The binder covers a broad surface of a putative acyl-CoA acyltransferase from Eubacterium: an exposed strand edge, flanked by patches of aromatic and aliphatic side chains and bordered by polar residues. The starting design, a 71-residue minibinder, pairs a short strand with that edge and rests helices on the surrounding patches.

Target sequence: MEFIKIDDNFKDKEKLYSLNDEAFPKEERIPSEKLINLLDECGCDGWAFYDDEFAGFAIIITDSENRECYLSYFAIDKKFRGQGKGSKALQKLQNVYSDYQIALDMERIDEVNAENFEQRKKRVAFYERNGFKRANCGISFFGINLEIMCNKGEFRKSEFEKVLTKIKIKGFEPKLYDI

Starting design: MLKKILAFFSFFSKDLGKAFEDFKKEEGVDDDDDDFEFTPEDFKKVLSKFNNPGVFFSPLGLFLLFMLYMN

The predicted pose of the binder on its target:
Amino acid sequence: MEFIKIDDNFKDKEKLYSLNDEAFPKEERIPSEKLINLLDECGCDGWAFYDDEFAGFAIIITDSENRECYLSYFAIDKKFRGQGKGSKALQKLQNVYSDYQIALDMERIDEVNAENFEQRKKRVAFYERNGFKRANCGISFFGINLEIMCNKGEFRKSEFEKVLTKIKIKGFEPKLYDI
Amino acid sequence: MLKKILAFFSFFSKDLGKAFEDFKKEEGVDDDDDDFEFTPEDFKKVLSKFNNPGVFFSPLGLFLLFMLYMN
């Protein structure tokens, strides 16, 4: 599986729409150039995955000084799902960022009455199969409570907080707390 | 405003776009409702209607991108 950076030179811009097919008129879609501009504004890395053909993409926010990064988005194209491509991409991603701890957040699995509870459990299991563990750390913003997972040992809470400060959104101050 | 929000969710997944449409139906929100305010709690409600095993987002990460997109 190959990774290609999503930047101004990215040639398969229309493939980013293939994850969002047909239900939405082309004229009303977000241009892929706008996504690329948003990535530049936030200092985010976008990676397109290829397994002979375009298979999906990810968005990662990095702090190279502290060797911590935040996986904000990760998707596999529908036609490749159920083929282990998600695990293959996530393993490759961990190799690309082998000098980093990768952290992510997910919807809480202690919300047992959530409409999507079974999907939340499946996502946790997917990450656990791929070298991630629950960090025993929550994150909250505007009354929303989420849970952190990370790879490579104990969660580096202060380094993760520094990654989040790279995104400058006025009034947005998420808070980490022990679970 | 509502069409812009739909465009955001639909970019990341057809099923996120559908989750937003289902949210509007459940809340009784009309596309012509100029007074409707879309809150972080509404964002959480949309995500709770999303059911696609092949899309893995960090809810905070997606919310950060949403805030950048809407500003």
């Amino acid at each position: 599986m190959e990774f290609i950076k999503i930047d101004d030179n990215f040639k398969d811009k229309e493939k980013l729409y293939s994850l969002n097919d047909e239900a939405f008129p082309k004229e009303e879609r977000i241009p892929s150039e706008k996504l690329i501009n948003l990535l530049d504004e936030c200092g985010c890395d976008g990676w397109a995955f290829y397994d002979d053909e375009f298979a999906g993409f990810a968005i990662i926010i990095t702090d190279s000084e502290n060797r911590e990064c935040y996986l904000s988005y990760f998707a596999i194209d529908k036609k490749f799902r159920g083929q282990g491509k998600g695990s293959k991409a996530l393993q490759k991603l961990q190799n690309v960022y082998s000098d980093y701890q990768i952290a992510l957040d997910m919807e809480r699995i202690d919300e047992v009455n959530a409409e999507n509870f079974e999907q939340r459990k499946k996502r946790v299991a997917f990450y656990e199969r791929n070298g991630f563990k629950r960090a025993n750390c929550g994150i909250s913003f505007f009354g929303i409570n989420l849970e952190i997972m990370c790879n490579k040992g104990e969660f580096r809470k202060s380094e993760f907080e520094k990654v989040l400060t790279k995104i400058k959104i006025k009034g947005f101050e998420p808070k980490l707390y022990d679970i | 405003m509502l069409k812009k929000i739909l465009a955001f969710f639909s970019f990341f997944s057809k099923d996120l776009g559908k989750a937003f449409e289902d949210f509007k139906k459940e809340e009784g929100v009309d596309d012509d409702d100029d007074d409707f305010e879309f809150t972080p709690e509404d964002f959480k409600k949309v995500l709770s209607k999303f059911n696609n095993p092949g899309v893995f987002f960090s809810p905070l990460g997606l919310f950060l991108l949403f805030m950048l997109y809407m500003n």

All structures and outcomes here come from computation, not from experiment. Each mutant of the binder is built on and compared with the baseline, the best design so far.

## Mutant 1: Leu68

We change leucine 68 to valine in the binder's fourth helix, where the leucine touches target Ile169. My read on this prediction: probably no real difference in affinity. The valine meets target Leu38 and Cys42 instead, apparently an even exchange of nonpolar contacts. The baseline stays.

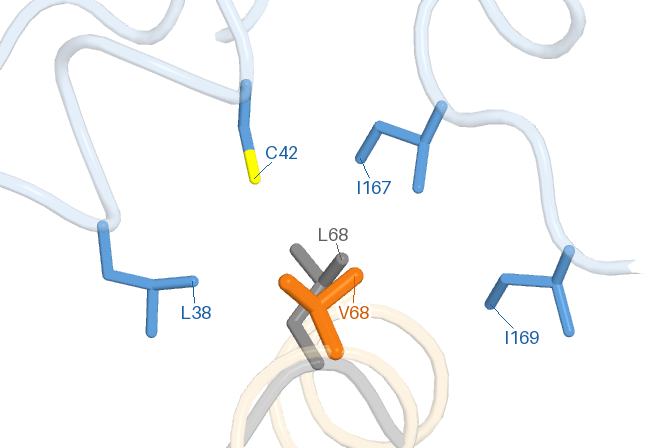
Leucine 68 to valine, with the old side chain gray, the new one orange, and target Leu38, Cys42, Ile167 and Ile169 blue. Each close-up shows one of several predicted models, with close polar atoms joined by dashes; the description keeps to bonds found in a majority of the models.

## Mutant 2: Phe56 and Phe63

This mutant combines phenylalanine 56 to tryptophan and phenylalanine 63 to lysine. On the strand, Phe56 sits among target Phe74, Arg123, Phe126 and Tyr127; on the fourth helix, Phe63 meets target Phe141, Phe142 and Phe172.

The variant is predicted to bind worse and is dropped. The tryptophan keeps the old partners and adds target Ile76 and Gly86, while the lysine retains only Phe141. Putting a charge into an aromatic cluster is a plausible cause, but neither mutation is tested alone.

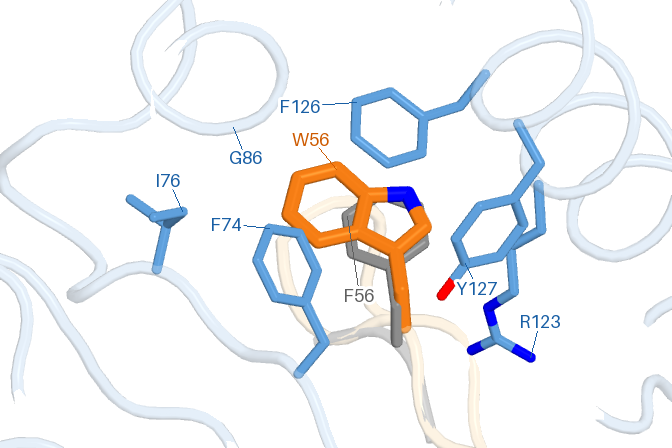
Phenylalanine 56 to tryptophan, among target Phe74, Ile76, Arg123, Phe126 and Tyr127.

## Mutant 3: Phe11 and Asn52

Next come phenylalanine 11 to leucine, in the first helix, and asparagine 52 to aspartate, in a loop. Phe11 touches target Leu16, Tyr17, Ile30 and Leu35, and Asn52 hydrogen-bonds to target Arg81.

Predicted binding holds steady, so neither is kept. The smaller leucine loses Leu16 and Tyr17, while the aspartate forms a salt bridge with Arg81. The effects may cancel, or both may be small.

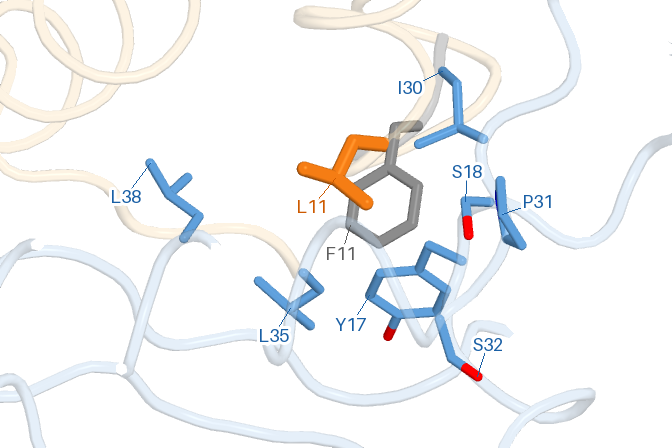
Phenylalanine 11 to leucine, near target Tyr17, Ile30 and Leu35.

## Mutant 4: Ala7

We mutate alanine 7 to asparagine in the first helix, where the alanine only grazes target Phe24, Glu28 and Ile30. I read the computed affinity as essentially unchanged, and alanine stays. The asparagine leans on Ile30 and hydrogen-bonds to the Glu28 backbone, which may merely repay the cost of shedding water.

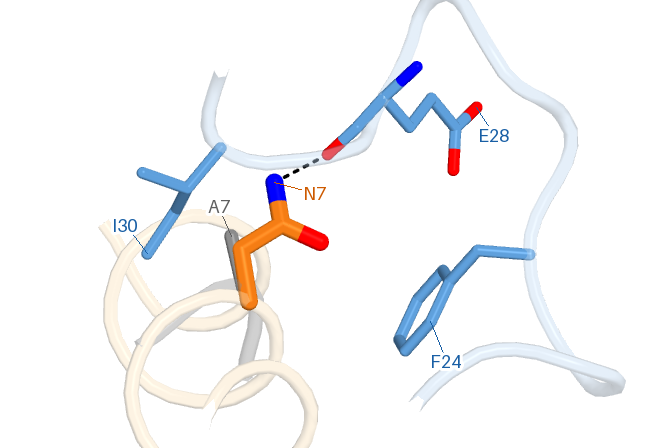
Alanine 7 to asparagine, beside target Phe24, Glu28 and Ile30.

## Mutant 5: Phe57

Changing phenylalanine 57 to tyrosine adds a hydroxyl to a binder strand residue that skims target Ser72, Tyr73 and Asp105. The variant is expected to bind about equally and is set aside. The tyrosine hydrogen-bonds to target Glu107 and Arg123, but water may serve these charged groups just as well.

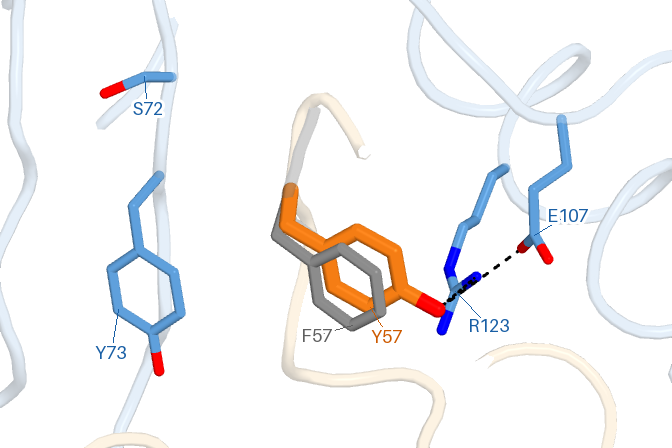
Phenylalanine 57 to tyrosine, with target Ser72, Tyr73, Glu107 and Arg123.

## Mutant 6: Lys44

In the third helix, we change lysine 44 to methionine. The lysine lies against target Ile144 and forms a salt bridge with target Glu111.

Modelled binding improves, and Met44 joins the baseline. It keeps the Ile144 contact without the salt bridge. Elsewhere, binder Phe12 and Leu65 reach target Ile59, while some nearby polar links disappear. An uncharged chain probably suits Ile144 better, though the wider shift in contacts may also contribute.

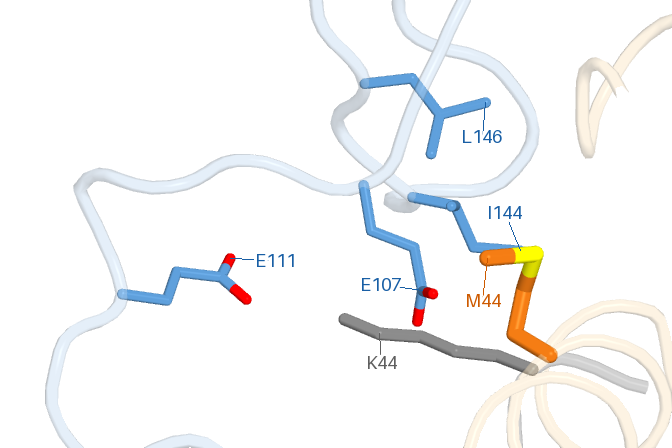
Lysine 44 to methionine, near target Glu111, Ile144 and Leu146.

## Mutant 7: Phe50

Now we change phenylalanine 50 to asparagine, in a loop where the ring only brushes target Arg123. My read on the model: probably a gain in affinity, so Asn50 is carried forward.

The asparagine hardly reaches target Gln119 and Arg123, so its own contacts do not explain the gain. A polar residue may let the loop settle differently: binder Ser48 gains a backbone hydrogen bond to target Asn116 and, farther off, binder Lys14 forms a salt bridge with target Asp21.

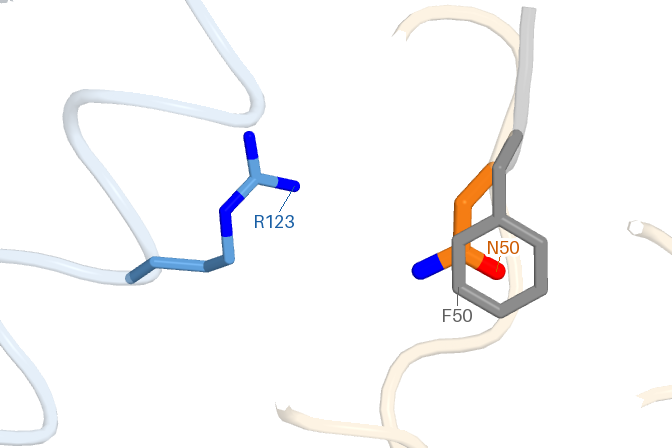
Phenylalanine 50 to asparagine, beside target Arg123.

## Mutant 8: Leu68 again

We retry leucine 68 to valine, now that the leucine touches target Leu38, Ile167 and Ile169. The variant is predicted to bind about equally, and leucine remains. Valine keeps Leu38 and trades the isoleucines for target Glu41 and Cys42, again suggesting that either aliphatic residue fits.

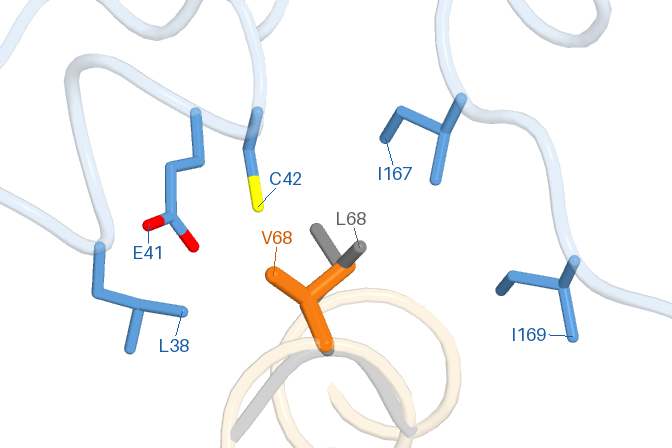
Leucine 68 to valine, among target Leu38, Glu41, Cys42, Ile167 and Ile169.

## Mutant 9: Gly54

Just before the strand, we mutate glycine 54 to asparagine. The glycine shares a backbone hydrogen bond with target Ile76. Computed binding stays level, and the baseline stands. The bond survives and the new side chain touches target Ile76 and Arg81, so the backbone seems to do the useful work here.

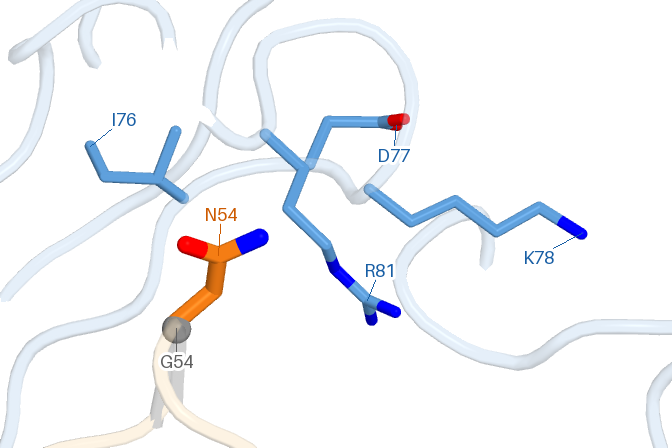
Glycine 54 to asparagine, near target Ile76 and Arg81.

## Mutant 10: Phe12

We change phenylalanine 12 to aspartate in the first helix, where the ring rests on target Ile59 and Tyr73. My read on this prediction: probably a large loss in affinity, so Phe12 stays.

The aspartate hydrogen-bonds to Tyr73 and touches target Phe57 but loses Ile59, and its binder neighbours lose links to target Tyr17, Asn20 and Asp21. A charge in this nonpolar patch likely unsettles the helix's placement.

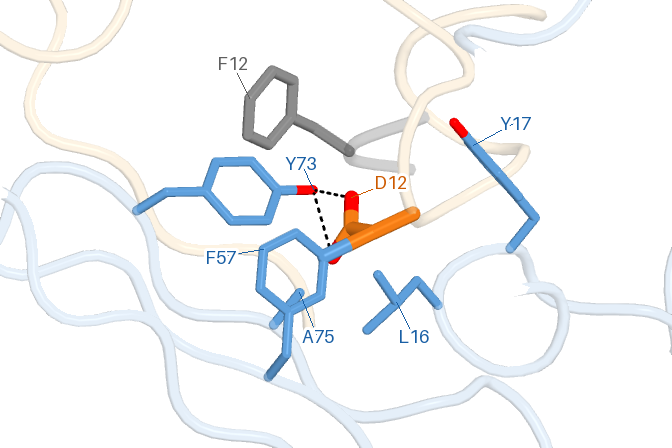
Phenylalanine 12 to aspartate, with the old binder laid onto the new pose, near target Tyr17, Phe57 and Tyr73.

## Mutant 11: Val55

On the strand, we mutate valine 55 to tryptophan. The valine sits against target Ala75. This variant is expected to bind far worse and is discarded. The tryptophan loses Ala75 and only grazes target Arg123, while contacts along the binder's first helix shift. The site probably has no room for so large a ring.

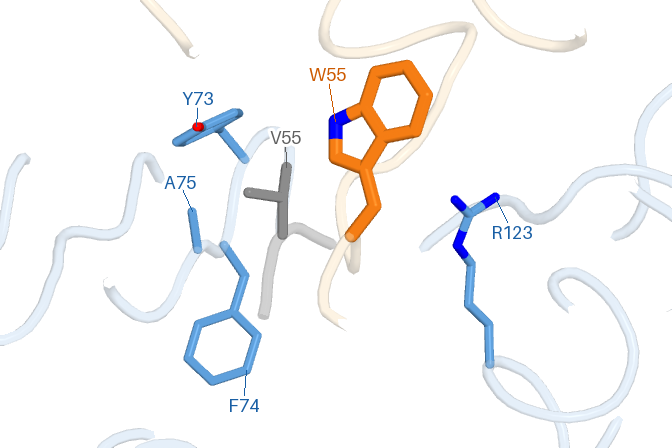
Valine 55 to tryptophan, with target Tyr73, Phe74, Ala75 and Arg123.

## Mutant 12: Phe63

We change phenylalanine 63 to tyrosine, within the cluster of target Phe141, Phe142 and Phe172. Predicted binding holds steady, and the baseline is unchanged. Tyrosine keeps the same partners, suggesting that the ring matters and the hydroxyl is tolerated.

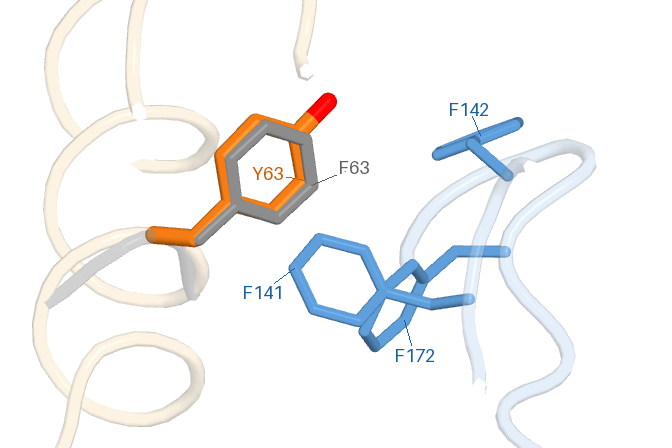
Phenylalanine 63 to tyrosine, among target Phe141, Phe142 and Phe172.

## Mutant 13: Lys14

In the second helix, we mutate lysine 14 to arginine. The lysine touches target Asn20 and pairs its charge with Asp21. I read no real difference in modelled affinity, so lysine stays. Arginine contacts target Asn20 and Ala23, loses the salt bridge and approaches the positive target Lys78. That salt bridge seems to be dispensable.

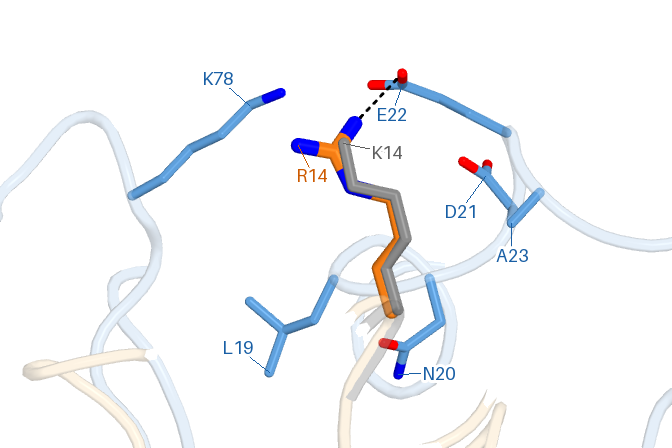
Lysine 14 to arginine, near target Asn20, Asp21, Ala23 and Lys78.

## Mutant 14: Phe12 again

Changing phenylalanine 12 to lysine puts a positive side chain where the ring meets target Ile59 and Tyr73. The variant is predicted to bind far worse and is dropped. Lysine holds Tyr73 but loses Ile59, and binder Ser10 again loses its bond to target Asn20. Since both charges fare poorly, the site probably needs nonpolar bulk.

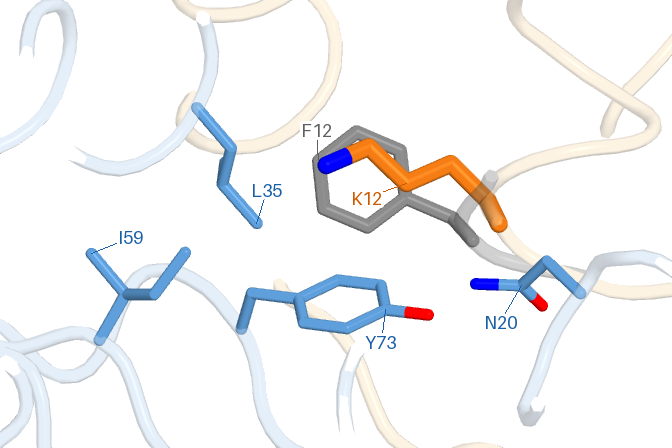
Phenylalanine 12 to lysine, with target Asn20, Leu35, Ile59 and Tyr73.

## Mutant 15: Ser10 and Ser58

This mutant pairs serine 10 to phenylalanine with serine 58 to lysine. In the first helix, Ser10 touches target Phe24 and bonds through its backbone to Asn20. Just after the strand, Ser58 hydrogen-bonds to the backbones of target Leu71, Ser72 and Asp105.

Computed binding deteriorates sharply, and both serines stay. Phe10 keeps Phe24 but loses the Asn20 bond. Lys58 reaches target Tyr127 but gives up the serine's hydrogen bonds. Breaking that snug network is the likelier cause, though the two mutations are not separated.

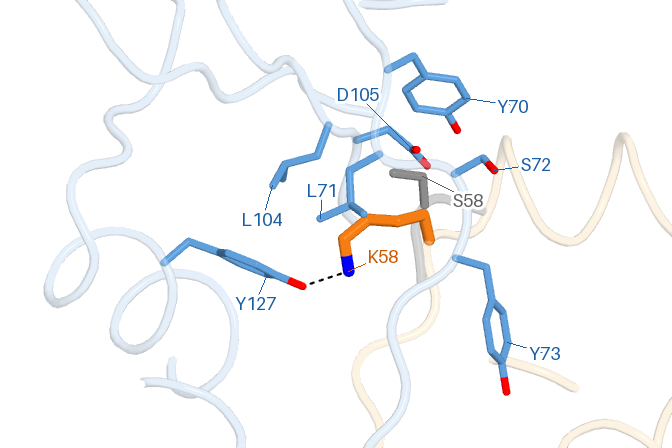
Serine 58 to lysine, among target Leu71, Ser72, Asp105 and Tyr127.

## Mutant 16: Phe63 and Leu64

We combine phenylalanine 63 to tyrosine with leucine 64 to isoleucine in the fourth helix. Phe63 meets target Phe141, Phe142 and Phe172, while Leu64 touches target Ile167 and Phe172. My read on the prediction: probably a gain in affinity, and both are kept.

Both residues retain their partners, and the isoleucine adds target Ile61. Binder Leu65 and Tyr69 also gain target Cys42 and Leu38, respectively. Because Tyr63 alone makes no difference, the gain likely comes from the isoleucine's shape, by itself or together with the tyrosine.

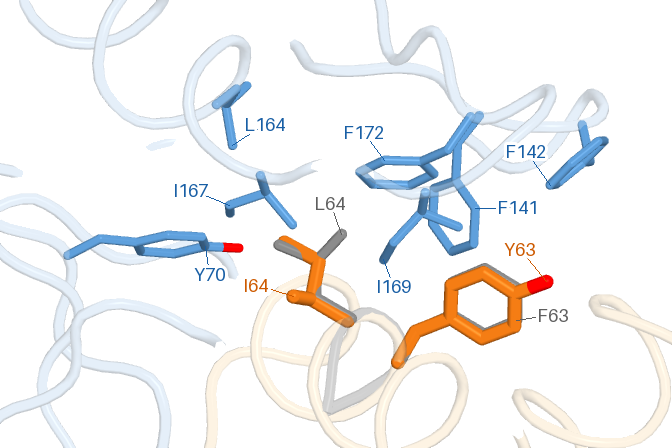
Leucine 64 to isoleucine and phenylalanine 63 to tyrosine, with target Phe141, Phe142, Ile167 and Phe172.

## What this target favors

Mutant 16 is the best design overall. It carries Met44, Asn50, Tyr63 and Ile64, has a confidently modelled interface, and is predicted to bind far better than the start.

Final design: MLKKILAFFSFFSKDLGKAFEDFKKEEGVDDDDDDFEFTPEDFMKVLSKNNNPGVFFSPLGLYILFMLYMN

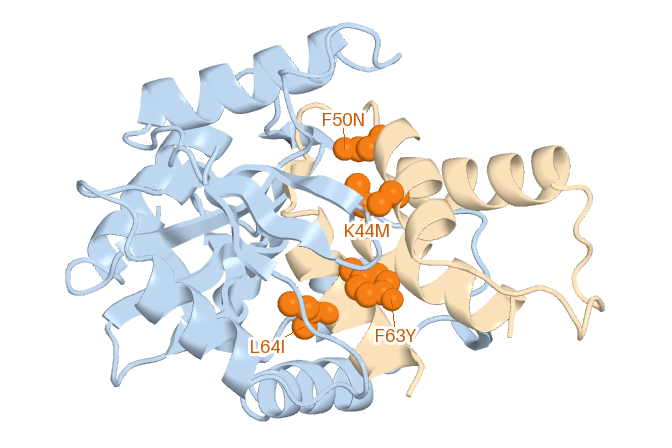
The whole final complex, with the target pale blue, the binder pale orange and the side chains that differ from the start as orange spheres.

The predictions favor a binder whose Gly54, Phe56 and Ser58 pair with the backbone of target Ile76, Phe74 and Ser72, with a compact side chain at binder position 55 and probably a small polar one at 58. Around that core, they favor nonpolar surfaces: phenylalanine at 12 against target Ile59 and Tyr73, methionine at 44 against target Ile144, an aromatic ring at 63 in the target's phenylalanine cluster, and isoleucine beside it at 64. At loop position 50, asparagine is preferred to a largely unused ring.

The predictions argue against either charge at binder position 12 and a bulky ring at 55 and, less certainly, against lysine at 58 or 63. Extra polar contacts at positions 7 and 57 bring no predicted gain, so close nonpolar fit and intact backbone pairing appear to matter more.